# Mutations at a nanobody's interface with a bacterial plasmid stabilization protein

The surface that the nanobody covered on this bacterial plasmid stabilization protein was largely helical, with a strand and a loop along one side. Interface scores from predicted structures underlie every outcome below, so structures and outcomes alike were computed rather than measured.

Target sequence: MARHKLEISRTAERQLRKLPADDRRRVARAMVALGDEPHPPGSRKLTGYDDVFRVRVGVYRIIYSVASRTLVIIILKIGHRKDIYR

Starting nanobody: EVQLVESGGGVVQPGGSLRLSCAASGFNISDKLMYWYRQAAGIERELIASIFGRVVTDYVDSVKGRFTISRDNSENTMYLQMNSLRAEDTGLYYCASDKKTSGEPPGLEDLYWGQGTLVTVSS

Predicted starting complex, target first:
């Protein structure tokens, strides 16, 4: 399977920079892994969107889009699972 | 297939500067998590800096403010600018990248490595 090119939005970059260093690296590695496997176990499509998905990494969720025709993944944002106001 | 080649090491006086380079081949560094490690004599390799994306960087406390990790995607090359060098910075410097893609922290055997470039800080 061909690797998808990974792009990261400015929003997701800001959110990564706010994480503790160990969490930041763990989330970054999970993002890189999406390039090789865009739909890992536990990934779920977001209701109401055509090509937007979420995957859990510890207490965080990665929200990303997959453009399979062009082989691009865009990391849209990172959410904290315990954010009650999401 | 994957190769990482470090360069730019040398002998420098305390307070001096060096810029290390890591030329990568066999993959694009632009969407990977890339690392610098160093190894002093008698000590295991230690992670000192990492970079992901355009500006998402991390440093260990002993090098914060003195070292800057960066990359040039058009040359597929990562850099480590080392300023205000100290004798304790002497060691073999390696670039590395993950072999497998997972959320788990990699062991040293889970990384691709370059050959290393020697930095000696002595008066």

Residues are numbered sequentially along each chain, without an antibody numbering scheme. Each step mutated the working design, the best variant up to that point, and was compared with it.

## Lys32→Ser, Phe52→Tyr and Asp98→Ser

In the nanobody, Lys32 of CDR1 lay near the target's like-charged Arg3, and Asp98 of CDR3 grazed Arg29. Phe52 of CDR2 rested against a hydrophobic target patch of Leu6, Leu16, Ala28, Met31 and Val32. Mutating all three was predicted to destabilize the complex greatly. No reliable pose emerged, so contacts could not explain the loss.

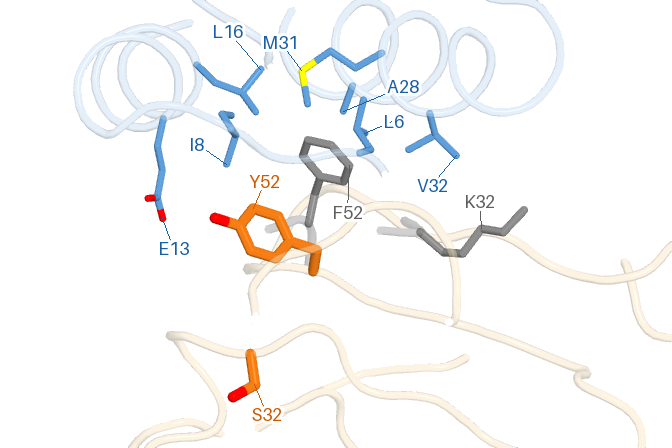
Phe52→Tyr and Lys32→Ser near target Leu6, Leu16 and Met31, with old side chains gray, new ones orange and target residues blue. Each close-up shows one of several predicted models, with close polar atoms joined by dashes; the text goes by what most predictions agree on, which may be fewer bonds.

## Asn28→Asp and Gly103→Pro

Asn28 in CDR1 had no consistent partner, while Gly103 in CDR3 only brushed target Arg26, Arg29 and Ala30. The two mutations were predicted to stabilize the complex and were carried forward. Asp28 formed a salt bridge with target Lys5, and Pro103 settled against Ala30. Charge pairing, a stiffer loop or both may have helped.

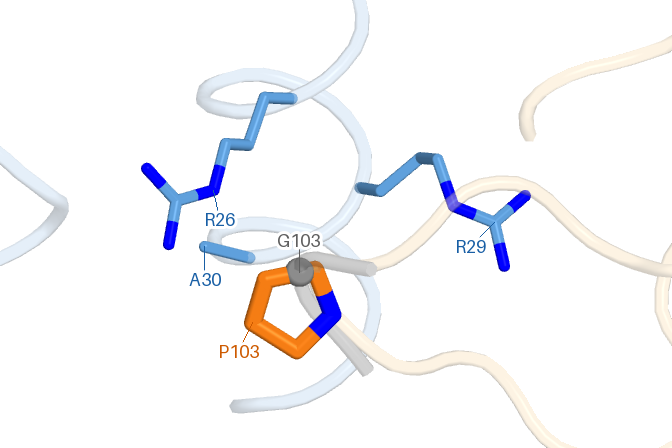
Gly103→Pro beside target Arg26, Arg29 and Ala30.

## Leu33→Arg, Arg54→Lys and Val56→Tyr

Leu33 of CDR1 touched target Arg29. In CDR2, Arg54 paired with target Glu13 near Arg10, and Val56 leaned on Leu16 and Arg24. A large destabilization was predicted for the triple mutant, which could not be placed with confidence. Repulsion near Arg29 or crowding by the tyrosine was a possible cause.

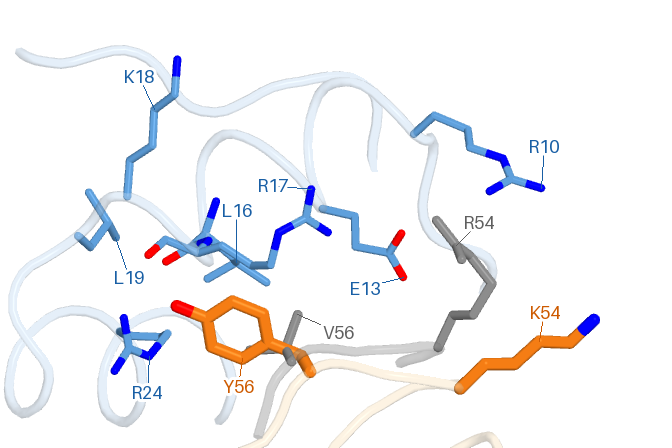
Val56→Tyr and Arg54→Lys laid onto the earlier design's pose, near target Arg10, Glu13, Leu16 and Arg24.

## Ser30→Arg, Asp58→Thr and Asp98→Asn

Ser30 of CDR1 hydrogen-bonded to target Lys5. Asp58 of CDR2 formed salt bridges with target Arg24 and Arg25, as Asp98 now did with Arg29. These replacements were predicted to destabilize the complex. Thr58 hydrogen-bonded to Arg25, but Arg30 found no lasting partner and Asn98 scarcely reached Arg29. Losing two carboxylates while adding a positive charge probably suited this basic surface poorly.

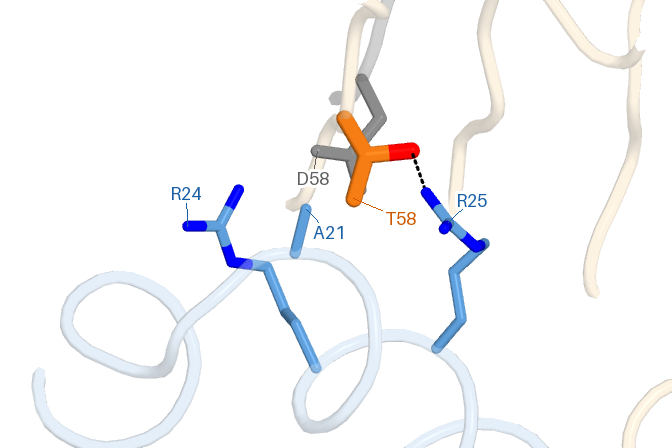
Asp58→Thr facing target Ala21, Arg24 and Arg25.

## Asp31→Gln and Phe52→Val

Asp31 of CDR1 paired with target Arg3, touched Lys5 and Leu6, and hydrogen-bonded to the Leu6 backbone, while Phe52 covered the hydrophobic patch. Predicted stability was about the same after mutation, and the working design stood. Gln31 kept the backbone bond without the salt bridge, and Val52 reached only Ala28 and Met31. New contacts from nanobody Val56 to target Glu13 and Arg17 may have compensated.

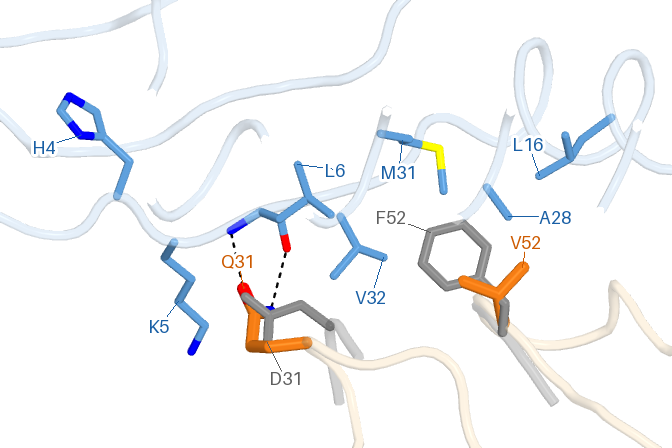
Phe52→Val and Asp31→Gln with target Lys5, Leu6, Ala28 and Met31.

## Val56→Gln and Asp58→Asn

Both CDR2 residues met target Arg24, with Val56 also touching Leu16 and Asp58 also pairing with Arg25. Converting them to amides was predicted to destabilize the complex severely, and left no trustworthy pose. The cost may have come from placing a polar group against Leu16, removing a complementary charge, or both.

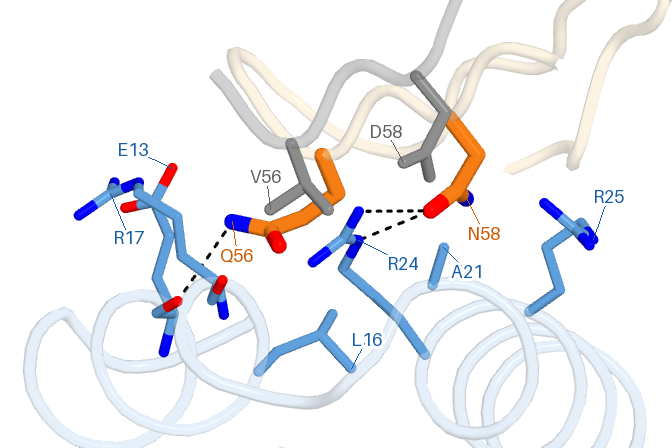
Val56→Gln and Asp58→Asn near target Leu16, Arg24 and Arg25.

## Asp31→Gly

This mutation removed the side chain linking CDR1 to target Arg3 and the Leu6 backbone. The modelled complex was destabilized. Gly31 made only glancing contact with target Leu6 and Val32. Since glutamine had been tolerated without the salt bridge, albeit in a double mutant, the backbone hydrogen bond seemed the more important loss.

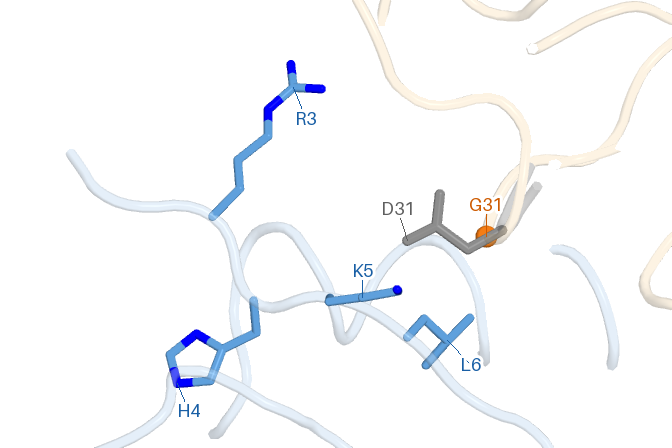
Asp31→Gly alongside target Arg3, His4, Lys5 and Leu6.

## Thr101→Pro

Thr101 of CDR3 lay against target Arg29, Val32 and Ala33. Proline here was predicted to stabilize the complex and entered the working design. It retained the Val32 and Ala33 contacts, while framework Leu47 gained one with target Arg25, and Asp58 one with Ala21. Because proline restricts the backbone, it may have held the loop in a shape suited to the helix.

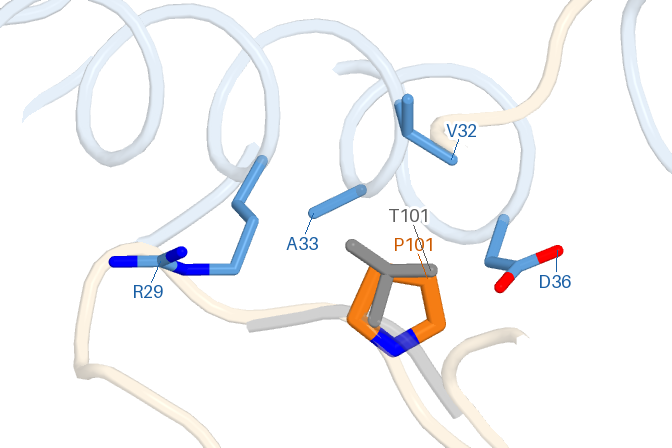
Thr101→Pro against target Arg29, Val32 and Ala33.

## Val56→Ile

Val56 made nonpolar contact with target Leu16 and Arg24. Lengthening it by one carbon left predicted stability essentially unchanged, so valine stayed. Ile56 additionally reached target Glu13 and Arg17, but nanobody Asp58 lost its packing against Arg24, suggesting an even trade.

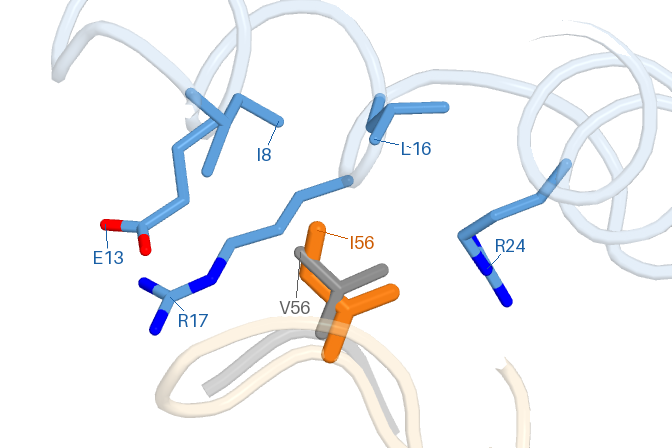
Val56→Ile among target Glu13, Leu16, Arg17 and Arg24.

## Asp31→Ile

Asp31, still bonded to target Arg3 and the Leu6 backbone, was exchanged for a branched hydrocarbon. The predicted destabilization was large. Ile31 hardly met the target, and the bonds from nanobody Asp28 and Ser30 to target Lys5 disappeared. A bulky side chain unable to hydrogen-bond apparently disturbed its CDR1 neighbors too.

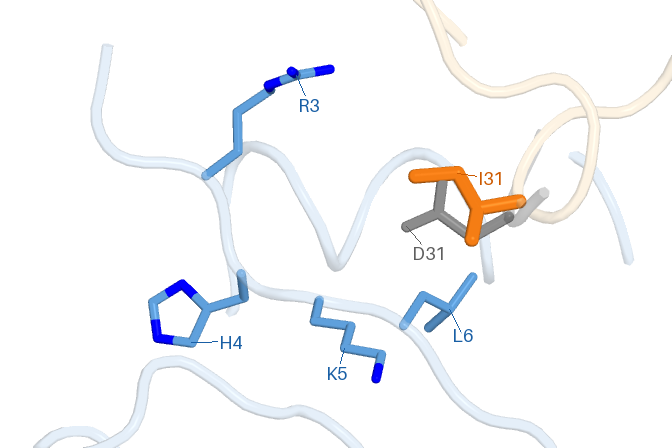
Asp31→Ile next to target Arg3, Lys5 and Leu6.

## Gly53→Tyr, Val55→Ser and Ser102→Val

In CDR2, Gly53 lacked a regular partner and Val55 touched target Glu13. Ser102 of CDR3 hydrogen-bonded through its backbone to target Arg29. Together the mutations were predicted to stabilize the complex, and all were kept. Tyr53 lay against target Glu7 and Ile8 and bonded to the Ile8 backbone, Ser55 hydrogen-bonded to Arg17, and Val102 preserved the Arg29 bond. The new CDR2 contacts plausibly helped, although no single mutation could be credited.

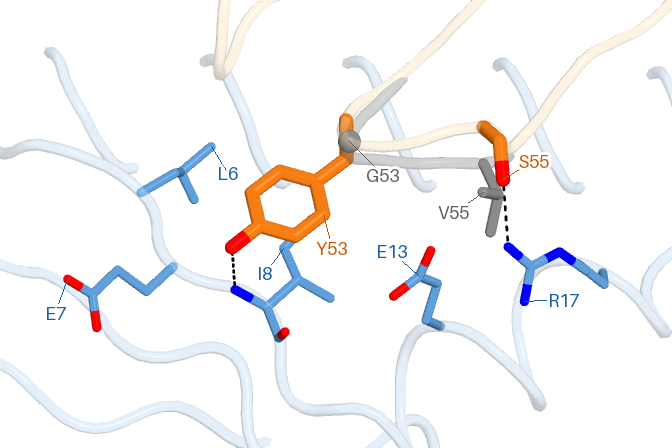
Gly53→Tyr and Val55→Ser with target Glu7, Ile8, Glu13 and Arg17.

## Phe52→Tyr

Phe52 now sat among target Ile8, Leu16, Ala28, Met31 and Val32. Adding a hydroxyl to its ring was predicted to destabilize the complex sharply. Tyr52 shifted toward target Arg24 and Arg25, keeping only Ala28, and CDR1 lost its Lys5 salt bridge and Leu6 backbone bond. The hydrophobic patch probably could not accommodate the polar tip, which may also have contributed in the first step.

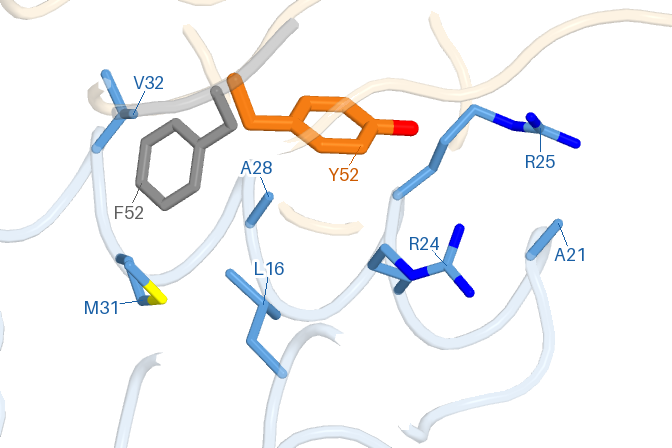
Phe52→Tyr amid target Leu16, Arg24, Arg25, Ala28 and Met31.

## Asp98→Glu

At this stage, Asp98 touched target Arg29 without a salt bridge. The longer acid was predicted to destabilize the complex. Glu98 nevertheless formed that salt bridge, and only the packing of nanobody Lys32 against target Arg3 was lost, so the contacts did not readily explain the result.

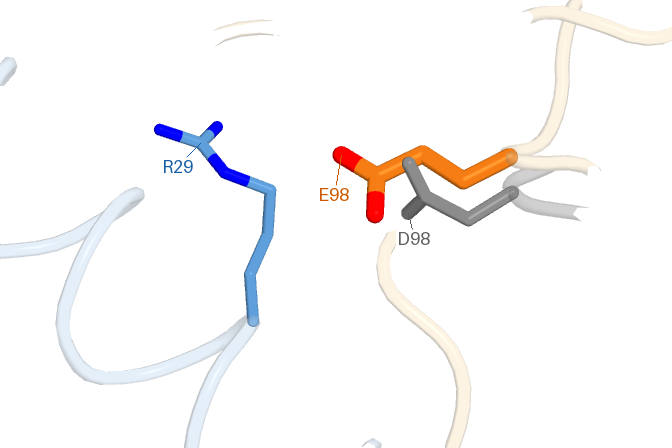
Asp98→Glu opposite target Arg29.

## Ser50→Phe, Tyr53→Val and Asp58→Thr

Within CDR2, Ser50 skimmed target Arg25, Tyr53 engaged Glu7 and Ile8, and Asp58 paired with Arg24 and Arg25. Destabilization was predicted for this combination. Phe50 gained packing against Arg25, but Val53 touched only Ile8 and Thr58 offered a hydrogen bond to Arg24 in place of the salt bridges. Those losses likely outweighed the gain.

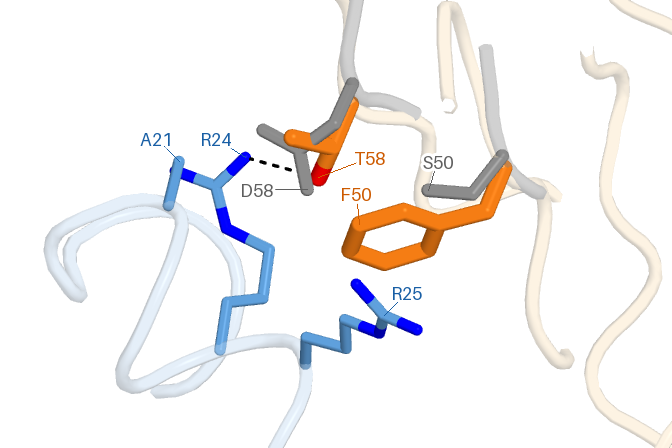
Asp58→Thr and Ser50→Phe by target Ala21, Arg24 and Arg25.

## Tyr53→Met

Tyr53 lay along the target strand at Glu7 and Ile8, hydrogen-bonding to the latter's backbone. Methionine was predicted to stabilize the complex and was adopted. Met53 gave up that bond but extended its packing to target Leu6, while nanobody Ser55 gained hydrogen bonds to Glu13. A flexible nonpolar chain may have fitted the strand better than a rigid ring.

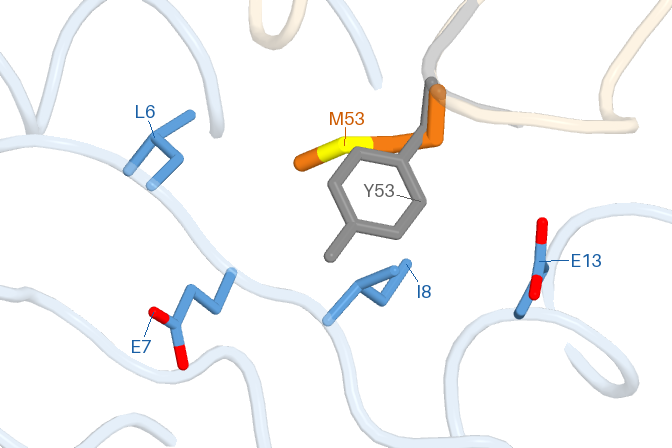
Tyr53→Met along target Leu6, Glu7 and Ile8.

## Ser30→Asp, Met53→Arg and Val56→Ile

Ser30 bonded to target Lys5, Met53 spanned Leu6 to Ile8, and Val56 met Leu16 and Arg24. Changing all three strongly destabilized the modelled complex. Asp30 had no stable contact, and nanobody Asp28 and Asp31 lost their hold on the strand. Arg53 bonded to the target's Leu6 backbone, and Ile56 added contact with Glu13. As Ile56 alone had been neutral, likelier causes were clustered acids in CDR1 or Arg53 displacing Asp31.

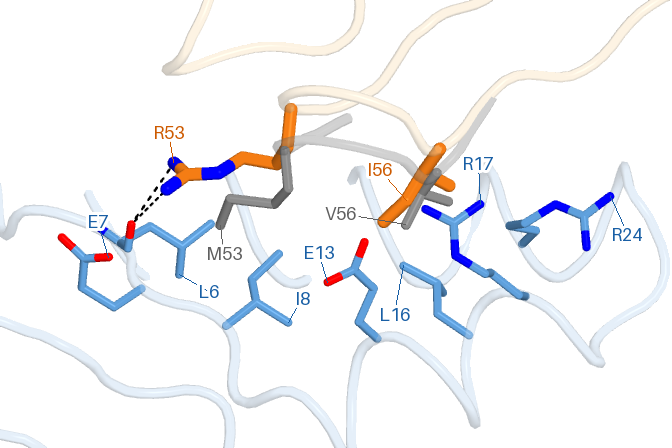
Val56→Ile and Met53→Arg near target Leu6, Ile8, Leu16 and Arg24.

## The resulting design

The best design overall carried Asn28→Asp, Gly53→Met, Val55→Ser, Thr101→Pro, Ser102→Val and Gly103→Pro. Its interface was modelled with confidence, and its complex was predicted to be far more stable than the starting one.

Final nanobody: EVQLVESGGGVVQPGGSLRLSCAASGFDISDKLMYWYRQAAGIERELIASIFMRSVTDYVDSVKGRFTISRDNSENTMYLQMNSLRAEDTGLYYCASDKKPVPEPPGLEDLYWGQGTLVTVSS

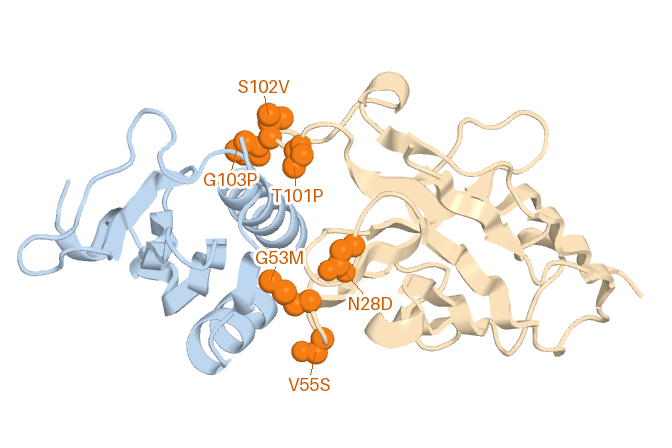
The whole final complex, with the target pale blue, the nanobody pale orange and side chains that differ from the start as orange spheres.

The predictions favored a nonpolar center in CDR2: phenylalanine at position 52 against target Leu16, Ala28, Met31 and Val32, methionine at 53 along the strand, and valine or isoleucine at 56. Valine at 52 was tolerated alongside Gln31.

Around that center, they favored a side chain at binder position 31 able to hydrogen-bond to the target's Leu6 backbone, and proline at 101 against the helix. Support came only from combined mutations for acids at 28 and 58, facing target Lys5 and the Arg24–Arg25 pair respectively, for serines at 30 and 55, and for proline at 103.

The clearest choices to avoid were tyrosine at 52, glycine or isoleucine at 31, and glutamate at 98. Combinations that neutralized Asp58, introduced arginine at 30, 33 or 53, or placed tyrosine or glutamine at 56 were also predicted to destabilize the complex.